The target is glutathione transferase from Bursaphelenchus.

Target sequence: MVHYKLTYGDARGLGEPARLIFHYAKVDFEDDRLTDFFTAMEKIRDQLPFGQAPVLTVDGTAMIAQSQAIYRFLSRRFGLAGKDDIEQAQVDSYGDFLQDLMTNVRPYMLVVSGHGQGDKEKLAQDAKTYVETKWEKYFNRIVDASGTGFLAKSGLTWPDFIVSNFYETAKNIGLDAVTNIKHFKTIHDNVKALPQLKEYFAQRKSSQF

Starting minibinder sequence: MEIEAPSAFLLMFNGNLDDAVEEIVGLFSEEAVLEMIDVFVELSKPHSPGDYELFARKAREALERKRRR

In silico complex, binder last:
Amino acid sequence: MVHYKLTYGDARGLGEPARLIFHYAKVDFEDDRLTDFFTAMEKIRDQLPFGQAPVLTVDGTAMIAQSQAIYRFLSRRFGLAGKDDIEQAQVDSYGDFLQDLMTNVRPYMLVVSGHGQGDKEKLAQDAKTYVETKWEKYFNRIVDASGTGFLAKSGLTWPDFIVSNFYETAKNIGLDAVTNIKHFKTIHDNVKALPQLKEYFAQRKSSQF
Amino acid sequence: MEIEAPSAFLLMFNGNLDDAVEEIVGLFSEEAVLEMIDVFVELSKPHSPGDYELFARKAREALERKRRR
């Protein structure tokens, strides 16, 4: 039996798609939630591959860092990575495309989460402009073309958990540019309806991010 | 809209506080950063006292470096 330990903070954030993968697959793992996150990280940083979290430790020795590397690793083991090598490459590109979105809306998220007041309306408009002119049409076309209500033609894959998790955050912080993306809601609703995750969602602690 | 405890804010930064501080100082005015420090310290005290002190100290140090350039 393989032992998995996920080290991250006590919030959804970048840890949550990995948690969703574990719970969907019904695979036990140690959910190592650091309290006082920066303080705890300062103590262990030099032991981590890149000094960053999340980190997945496998059988007490092998460490995998970078959130999407963790998601891909687990998804290959648990059947959430795509049906063949071509679809797996496409699924990888969906994760990268979601990262483009997150990078471009990050300044708004920072000002809101830091409780700052300056530039909030401008940053919301910048996010809206990016989404509407550069991003959402390609995303929506991919989901339309898949025919599954998920990003991949084969059905559920790991980037769908990124979409659902980020939809929750965007909703909680009023990032309408993201919540108004048609197929963000589509994928979120479909993830929330997965019978494999029903018990987890019923028990999951509330988290803004 | 209510924003939960600042510990969630800290998780946006992959656990590297120096990178977090440099990004915030680079994106926002000194006045905005000082406001964030004050609000963050007050909201964090009951939840993440070590994190708020560490962030506040490093953010003030980064502002000092920026003033001297």

All structures and binding outcomes here are computed predictions, not measurements.

## Step 1: L17→M

Q: Relative to the parent, the best design so far, would the binder mutation L17→M be expected to raise or lower binding?

A: Neither; it would likely leave binding unchanged. Leucine and methionine, both hydrophobic, reach from helix 2 to the ring of target F38. The starting design remains the parent.

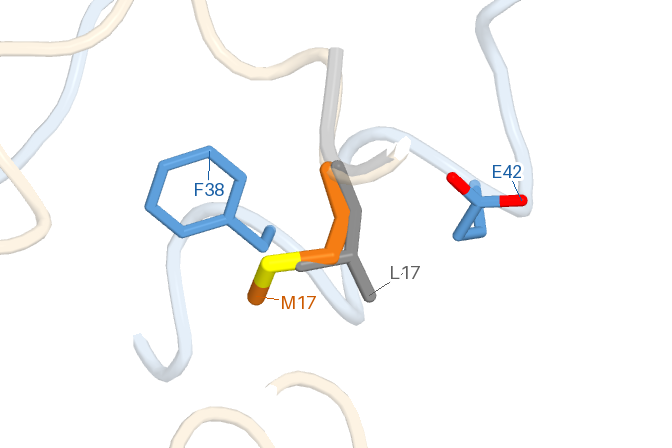
L17→M beside target F38 and E42, with the old side chain gray, the new one orange and target residues blue. Only one of the repeated predictions is pictured each time, with dashes for its possible hydrogen bonds; the description keeps to bonds found in a majority of the models.

## Step 2: L11→F and M36→L

Q: Do L11→F and M36→L make a better or a worse predicted binder?

A: Neither; it stays comparable. In helix 1, L11 lies against target Y8, G9, A11 and F37, whereas phenylalanine only grazes Y8 and G13. In helix 3, leucine loosens M36's contact with target V111 and G116. The contacts do not explain why these losses are tolerated, and neither mutation is kept.

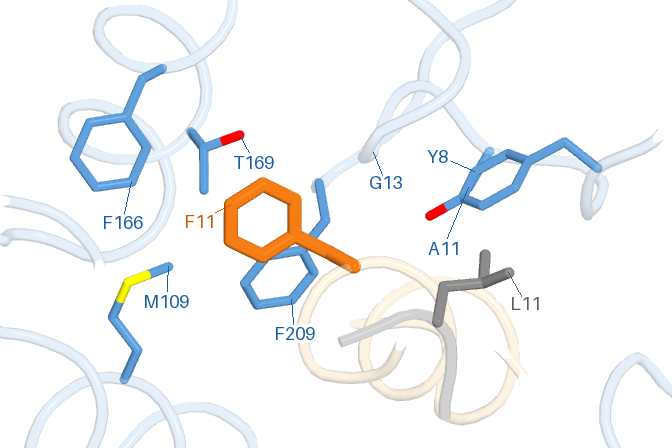
L11→F among target Y8, A11, G13 and F209.

## Step 3: A8→T

Q: Is the A8→T variant predicted to improve on the parent?

A: No, it is roughly equal, so alanine stays. Both small side chains meet target F209 from helix 1, and threonine's hydroxyl finds no hydrogen bond partner on the target.

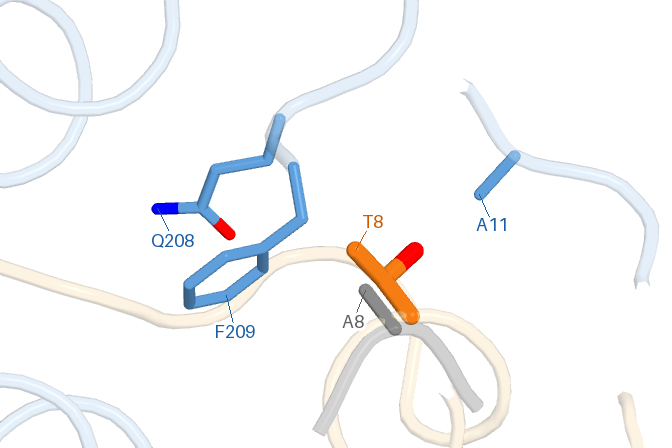
A8→T near target A11, Q208 and F209.

## Step 4: E4→K

Q: Would E4→K be expected to raise or lower binding?

A: Most likely neither. Binder E4, in the opening loop, hydrogen-bonds to the backbone of target Q208, which lysine hardly reaches. That bond appears dispensable, and the parent stands.

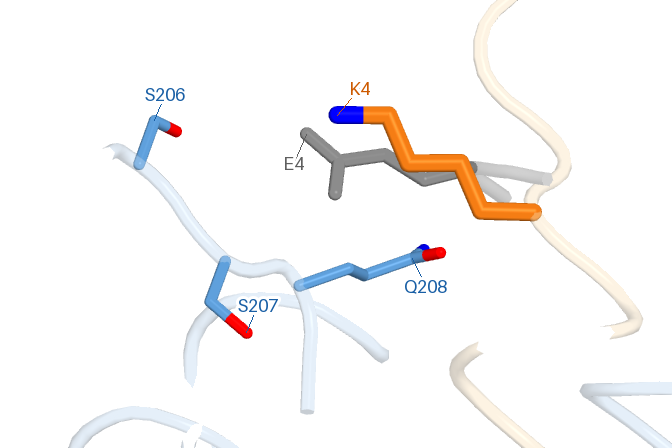
E4→K near target S206, S207 and Q208.

## Step 5: G15→D and L27→F

Q: Is the modelled binder better or worse with G15→D and L27→F?

A: Worse, and both are dropped. In the parent, the loop backbone at G15 hydrogen-bonds to target R45, while L27 in helix 2 skims target L110. The variant cannot be placed reliably on the target. The loop may need glycine's flexibility, but either mutation could be responsible.

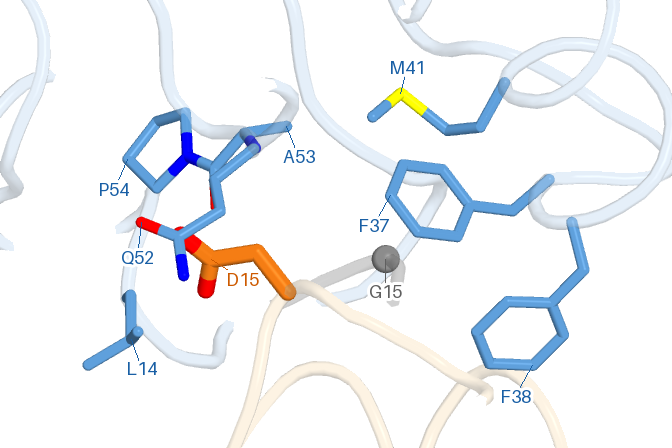
G15→D near target F37, M41, Q52 and A53.

## Step 6: L11→I and L17→M

Q: Are L11→I and L17→M together a predicted improvement?

A: No, the result is roughly equal, and neither is kept. Isoleucine, matching leucine in size, preserves the contacts with target Y8, G9, A11 and F37, along with the backbone hydrogen bond to Y8. Methionine again rests on target F38.

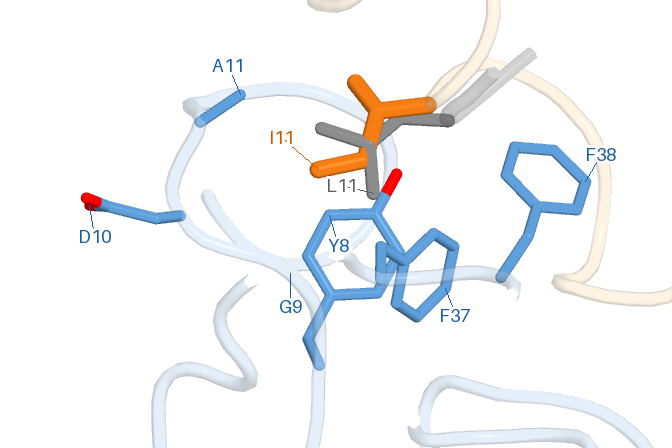
L11→I among target Y8, G9, A11 and F37.

## Step 7: N16→E and L17→V

Q: Should we expect N16→E and L17→V to raise or lower binding?

A: Neither; binding would likely be unchanged. Binder loop residue N16 only brushes the target. Glutamate forms a salt bridge with target R45 but also approaches the negative E42, so attraction and repulsion may cancel. Valine maintains contact with target F38. The parent stays.

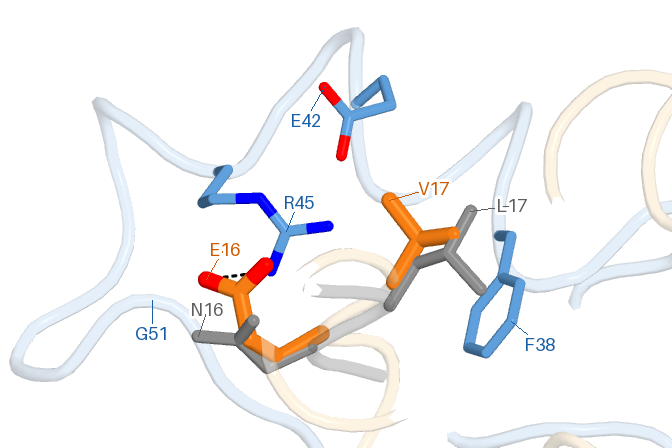
N16→E and L17→V near target F38, E42 and R45.

## Step 8: F28→Q and M36→R

Q: Do F28→Q and M36→R yield a better or a worse predicted binder?

A: A far worse one, so both are discarded. Binder F28, in a loop, covers target L110 and V111, and M36 meets V111 and G116. The variant has no dependable modelled placement. Two polar side chains plausibly suit this hydrophobic patch poorly, though their effects cannot be separated.

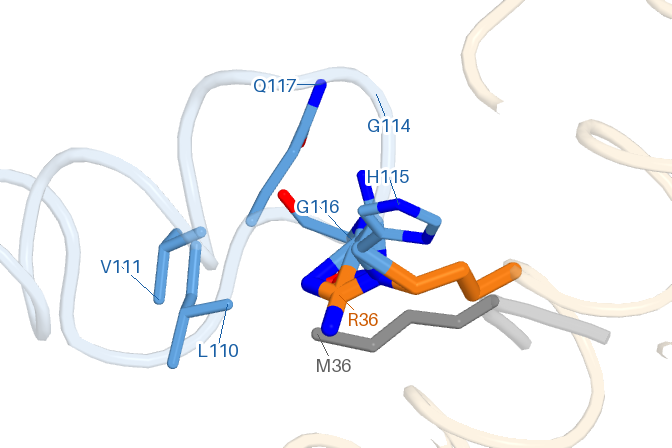
M36→R near target L110, V111 and G116.

## Step 9: N14→F

Q: Is N14→F predicted to be an improvement on the parent?

A: Yes, and it becomes the new parent. The loop asparagine touches target Q52 and shares a backbone hydrogen bond with A53. Phenylalanine instead lies against target R106, whose long side chain and flat charged group can suit an aromatic ring.

The binder also shifts, bringing its M1, I3 and F9 against target V112, S113 and M109, respectively. The gain may owe as much to this repositioning as to the ring itself.

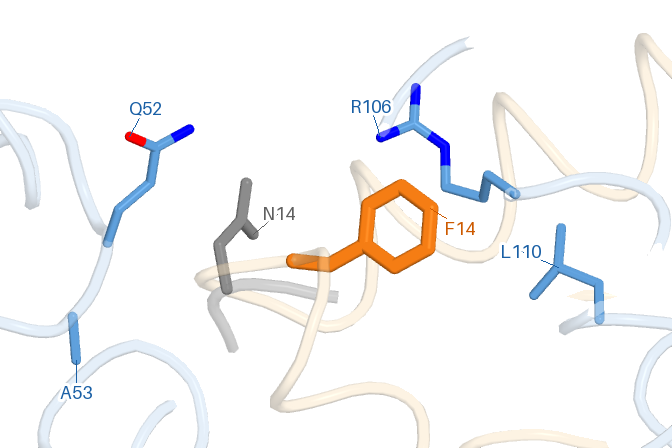
N14→F with target Q52, A53, R106 and L110.

## Step 10: L17→M

Q: With F14 now in the parent, would L17→M be expected to raise or lower binding?

A: Raise it, most likely, and M17 is carried forward. Position 17 touches target F38 either way. Elsewhere, binder I3 gains target V112 and binder E35 gains target Q117. The local contact does not explain the improvement, but since this mutation is neutral in step 1, flexible methionine may fit the shifted arrangement better.

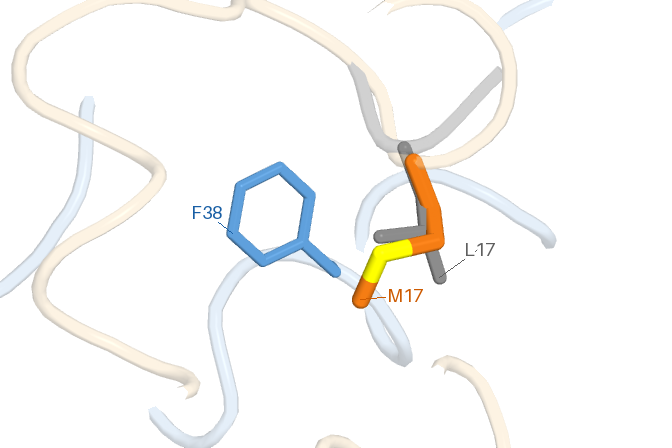
L17→M beside target F38.

## Step 11: D51→F

Q: Does D51→F make the predicted binder better or worse?

A: Worse, so aspartate stays. From helix 4, D51 hydrogen-bonds to the backbone of target F37, F38 and T39 and to the T39 side chain. Phenylalanine retains only contact with F38. Those bonds apparently outweigh any repulsion from nearby target D36.

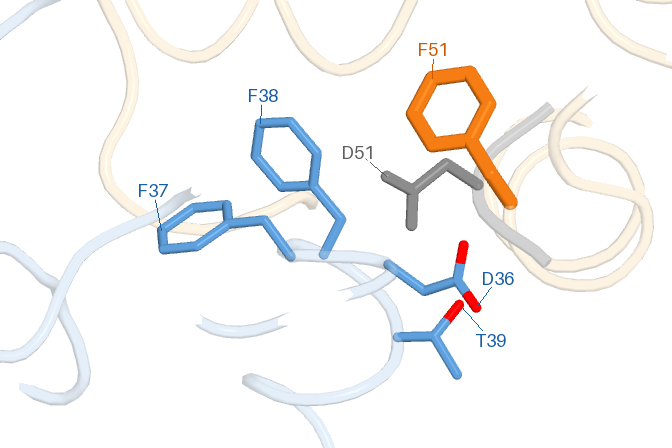
D51→F beside target D36, F37, F38 and T39.

## Step 12: L10→K and D51→N

Q: Are L10→K and D51→N predicted to improve on the parent?

A: No, they are a large step backward and are dropped. Binder L10 in helix 1 sits against target F38, beside the bonds made by D51. No trustworthy complex emerges for the variant. Lysine may bury a charge, and neutral asparagine may accept those hydrogen bonds less well, but neither is tested alone.

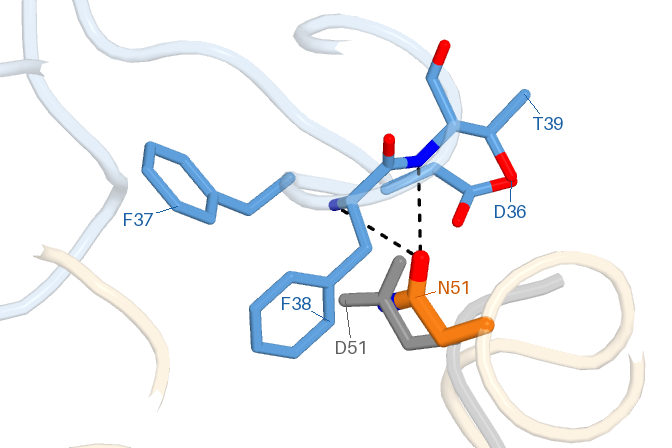
D51→N beside target D36, F37, F38 and T39.

## Step 13: A5→D and A8→L

Q: Would A5→D and A8→L be expected to raise or lower binding?

A: Raise it, most likely by a large margin, and both join the parent. Each alanine only grazes target F209. Aspartate in the opening loop does no more, but leucine in helix 1 settles against the ring, and binder E4 gains contact with target Q208. Better hydrophobic coverage is a plausible reason, although neither mutation is isolated.

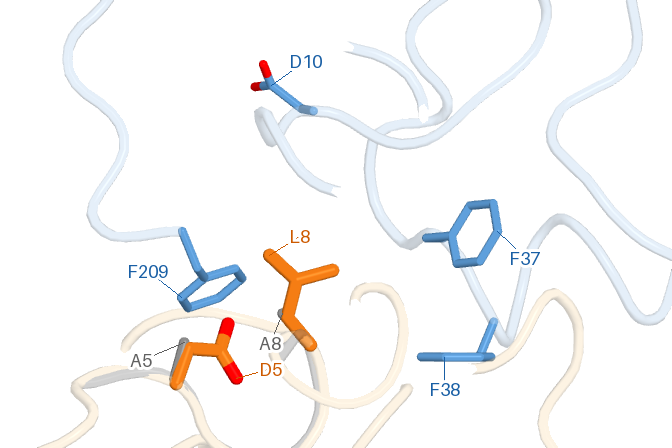
A8→L and A5→D near target D10, F37, F38 and F209.

## Step 14: P6→N

Q: Is the modelled binder better or worse after P6→N?

A: Far worse, and proline is retained. P6 presses against target S113, which asparagine scarcely meets. Binder L11 also loses target A11 and F209. Rigid proline at the start of helix 1 may help position the whole segment.

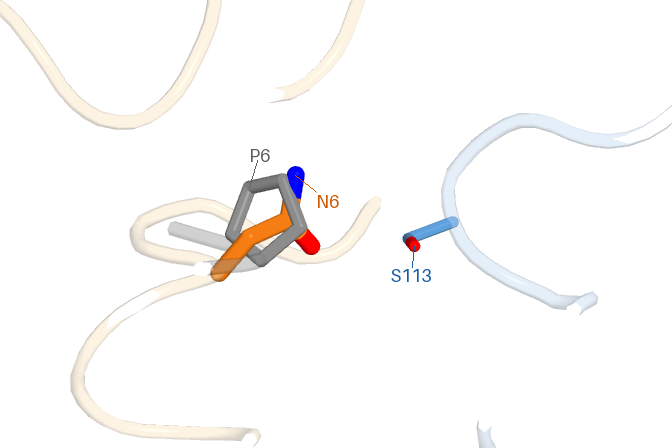
P6→N beside target S113.

## Step 15: L8→K and F28→L

Q: Is the variant with L8→K and F28→L a predicted improvement?

A: No, it is roughly equal, and the parent stands. Lysine keeps contact with target F209 and adds a hydrogen bond to the backbone of target D10; its long carbon chain may stand in for leucine. At binder position 28, leucine holds target V111 but gives up L110 and L123. Each mutation may be tolerated, or their effects may offset.

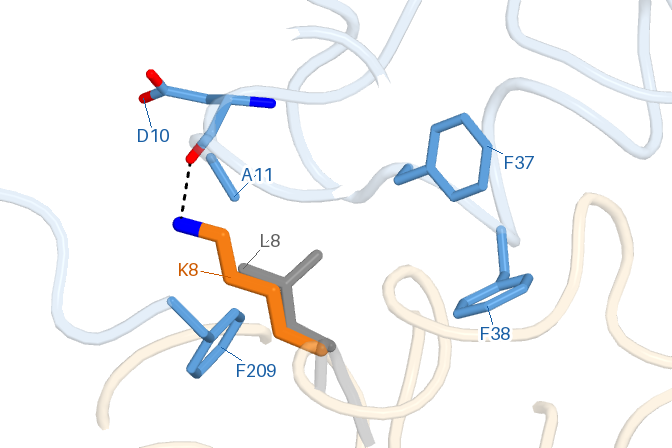
L8→K near target D10, A11 and F209.

## Step 16: F9→Y and D18→E

Q: Should F9→Y and D18→E be expected to raise or lower binding?

A: Lower it, most likely, so neither is kept. F9 in helix 1 nestles among target M109, S113 and F209. Tyrosine trades S113 for V112 and hydrogen-bonds to the M109 backbone. In helix 2, D18 forms a salt bridge with target R45, whereas glutamate finds no lasting partner. Either the altered ring contacts or the lost bridge could be the cause.

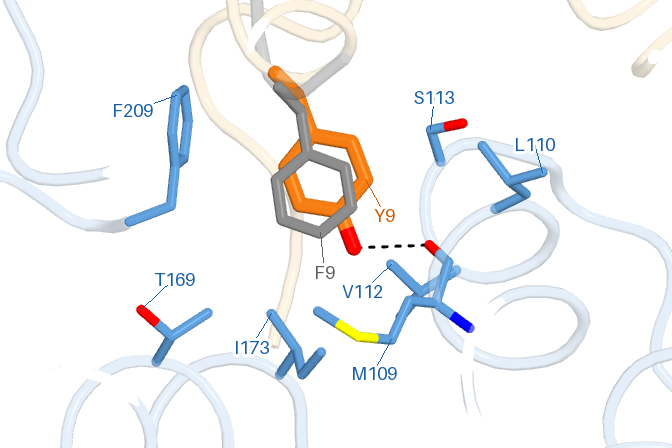
F9→Y among target M109, V112, S113 and F209.

## Step 17: F9→L and F40→E

Q: Do F9→L and F40→E give a better or a worse predicted binder?

A: A far worse one, and both are rejected. The smaller leucine keeps target F209 but loses M109 and S113. F40 in helix 3 covers target S113 and G114, while glutamate makes no consistent contact. Removing two rings from this target helix probably leaves it poorly covered, though each mutation's share is unknown.

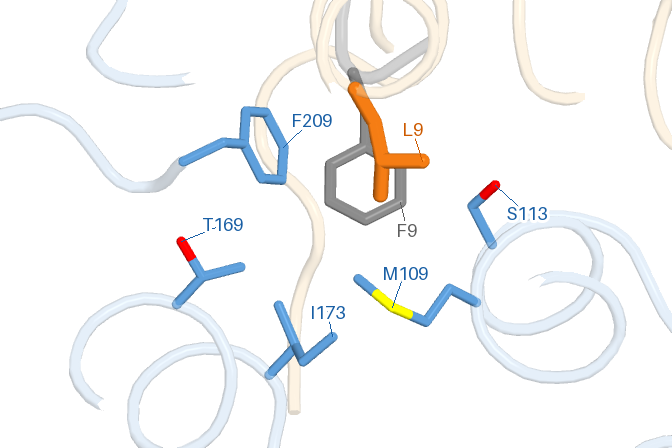
F9→L among target M109, S113 and F209.

## What this target wants

The best design overall carries A5→D, A8→L, N14→F and L17→M. It is predicted to bind far better than the start, with a confidently modelled interface.

Final sequence: MEIEDPSLFLLMFFGNMDDAVEEIVGLFSEEAVLEMIDVFVELSKPHSPGDYELFARKAREALERKRRR

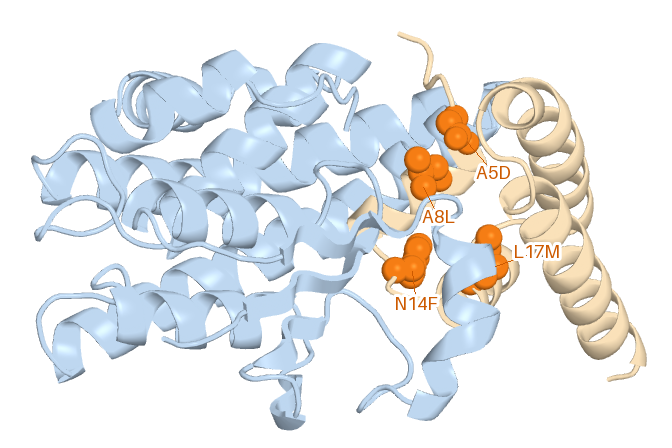
The final complex, with the target pale blue, the binder pale orange and side chains that differ from the start as orange spheres.

The predictions favor a broad hydrophobic face built around binder helix 1. Target F209 appears to suit a long side chain at binder position 8, with leucine and lysine both present in leading variants. Phenylalanine at binder 14 is favored against target R106 and L110, and in that setting methionine is preferred at 17, joining binder L10 on target F38. Binder P6, F9, F28 and F40 cover the target helix from M109 to G114.

Among polar contacts, the best supported is binder D51, hydrogen-bonded to target F37 through T39. Binder G15 and D18 also seem worth keeping, though that evidence comes from paired mutations.

The predictions disfavor asparagine at binder position 6 and trading D51's hydrogen bonds for a ring. They also disfavor the paired variants that put polar or charged side chains at 10, 28, 36 or 40, whereas hydrophobic substitutions at 11, 28 and 36 appear tolerated.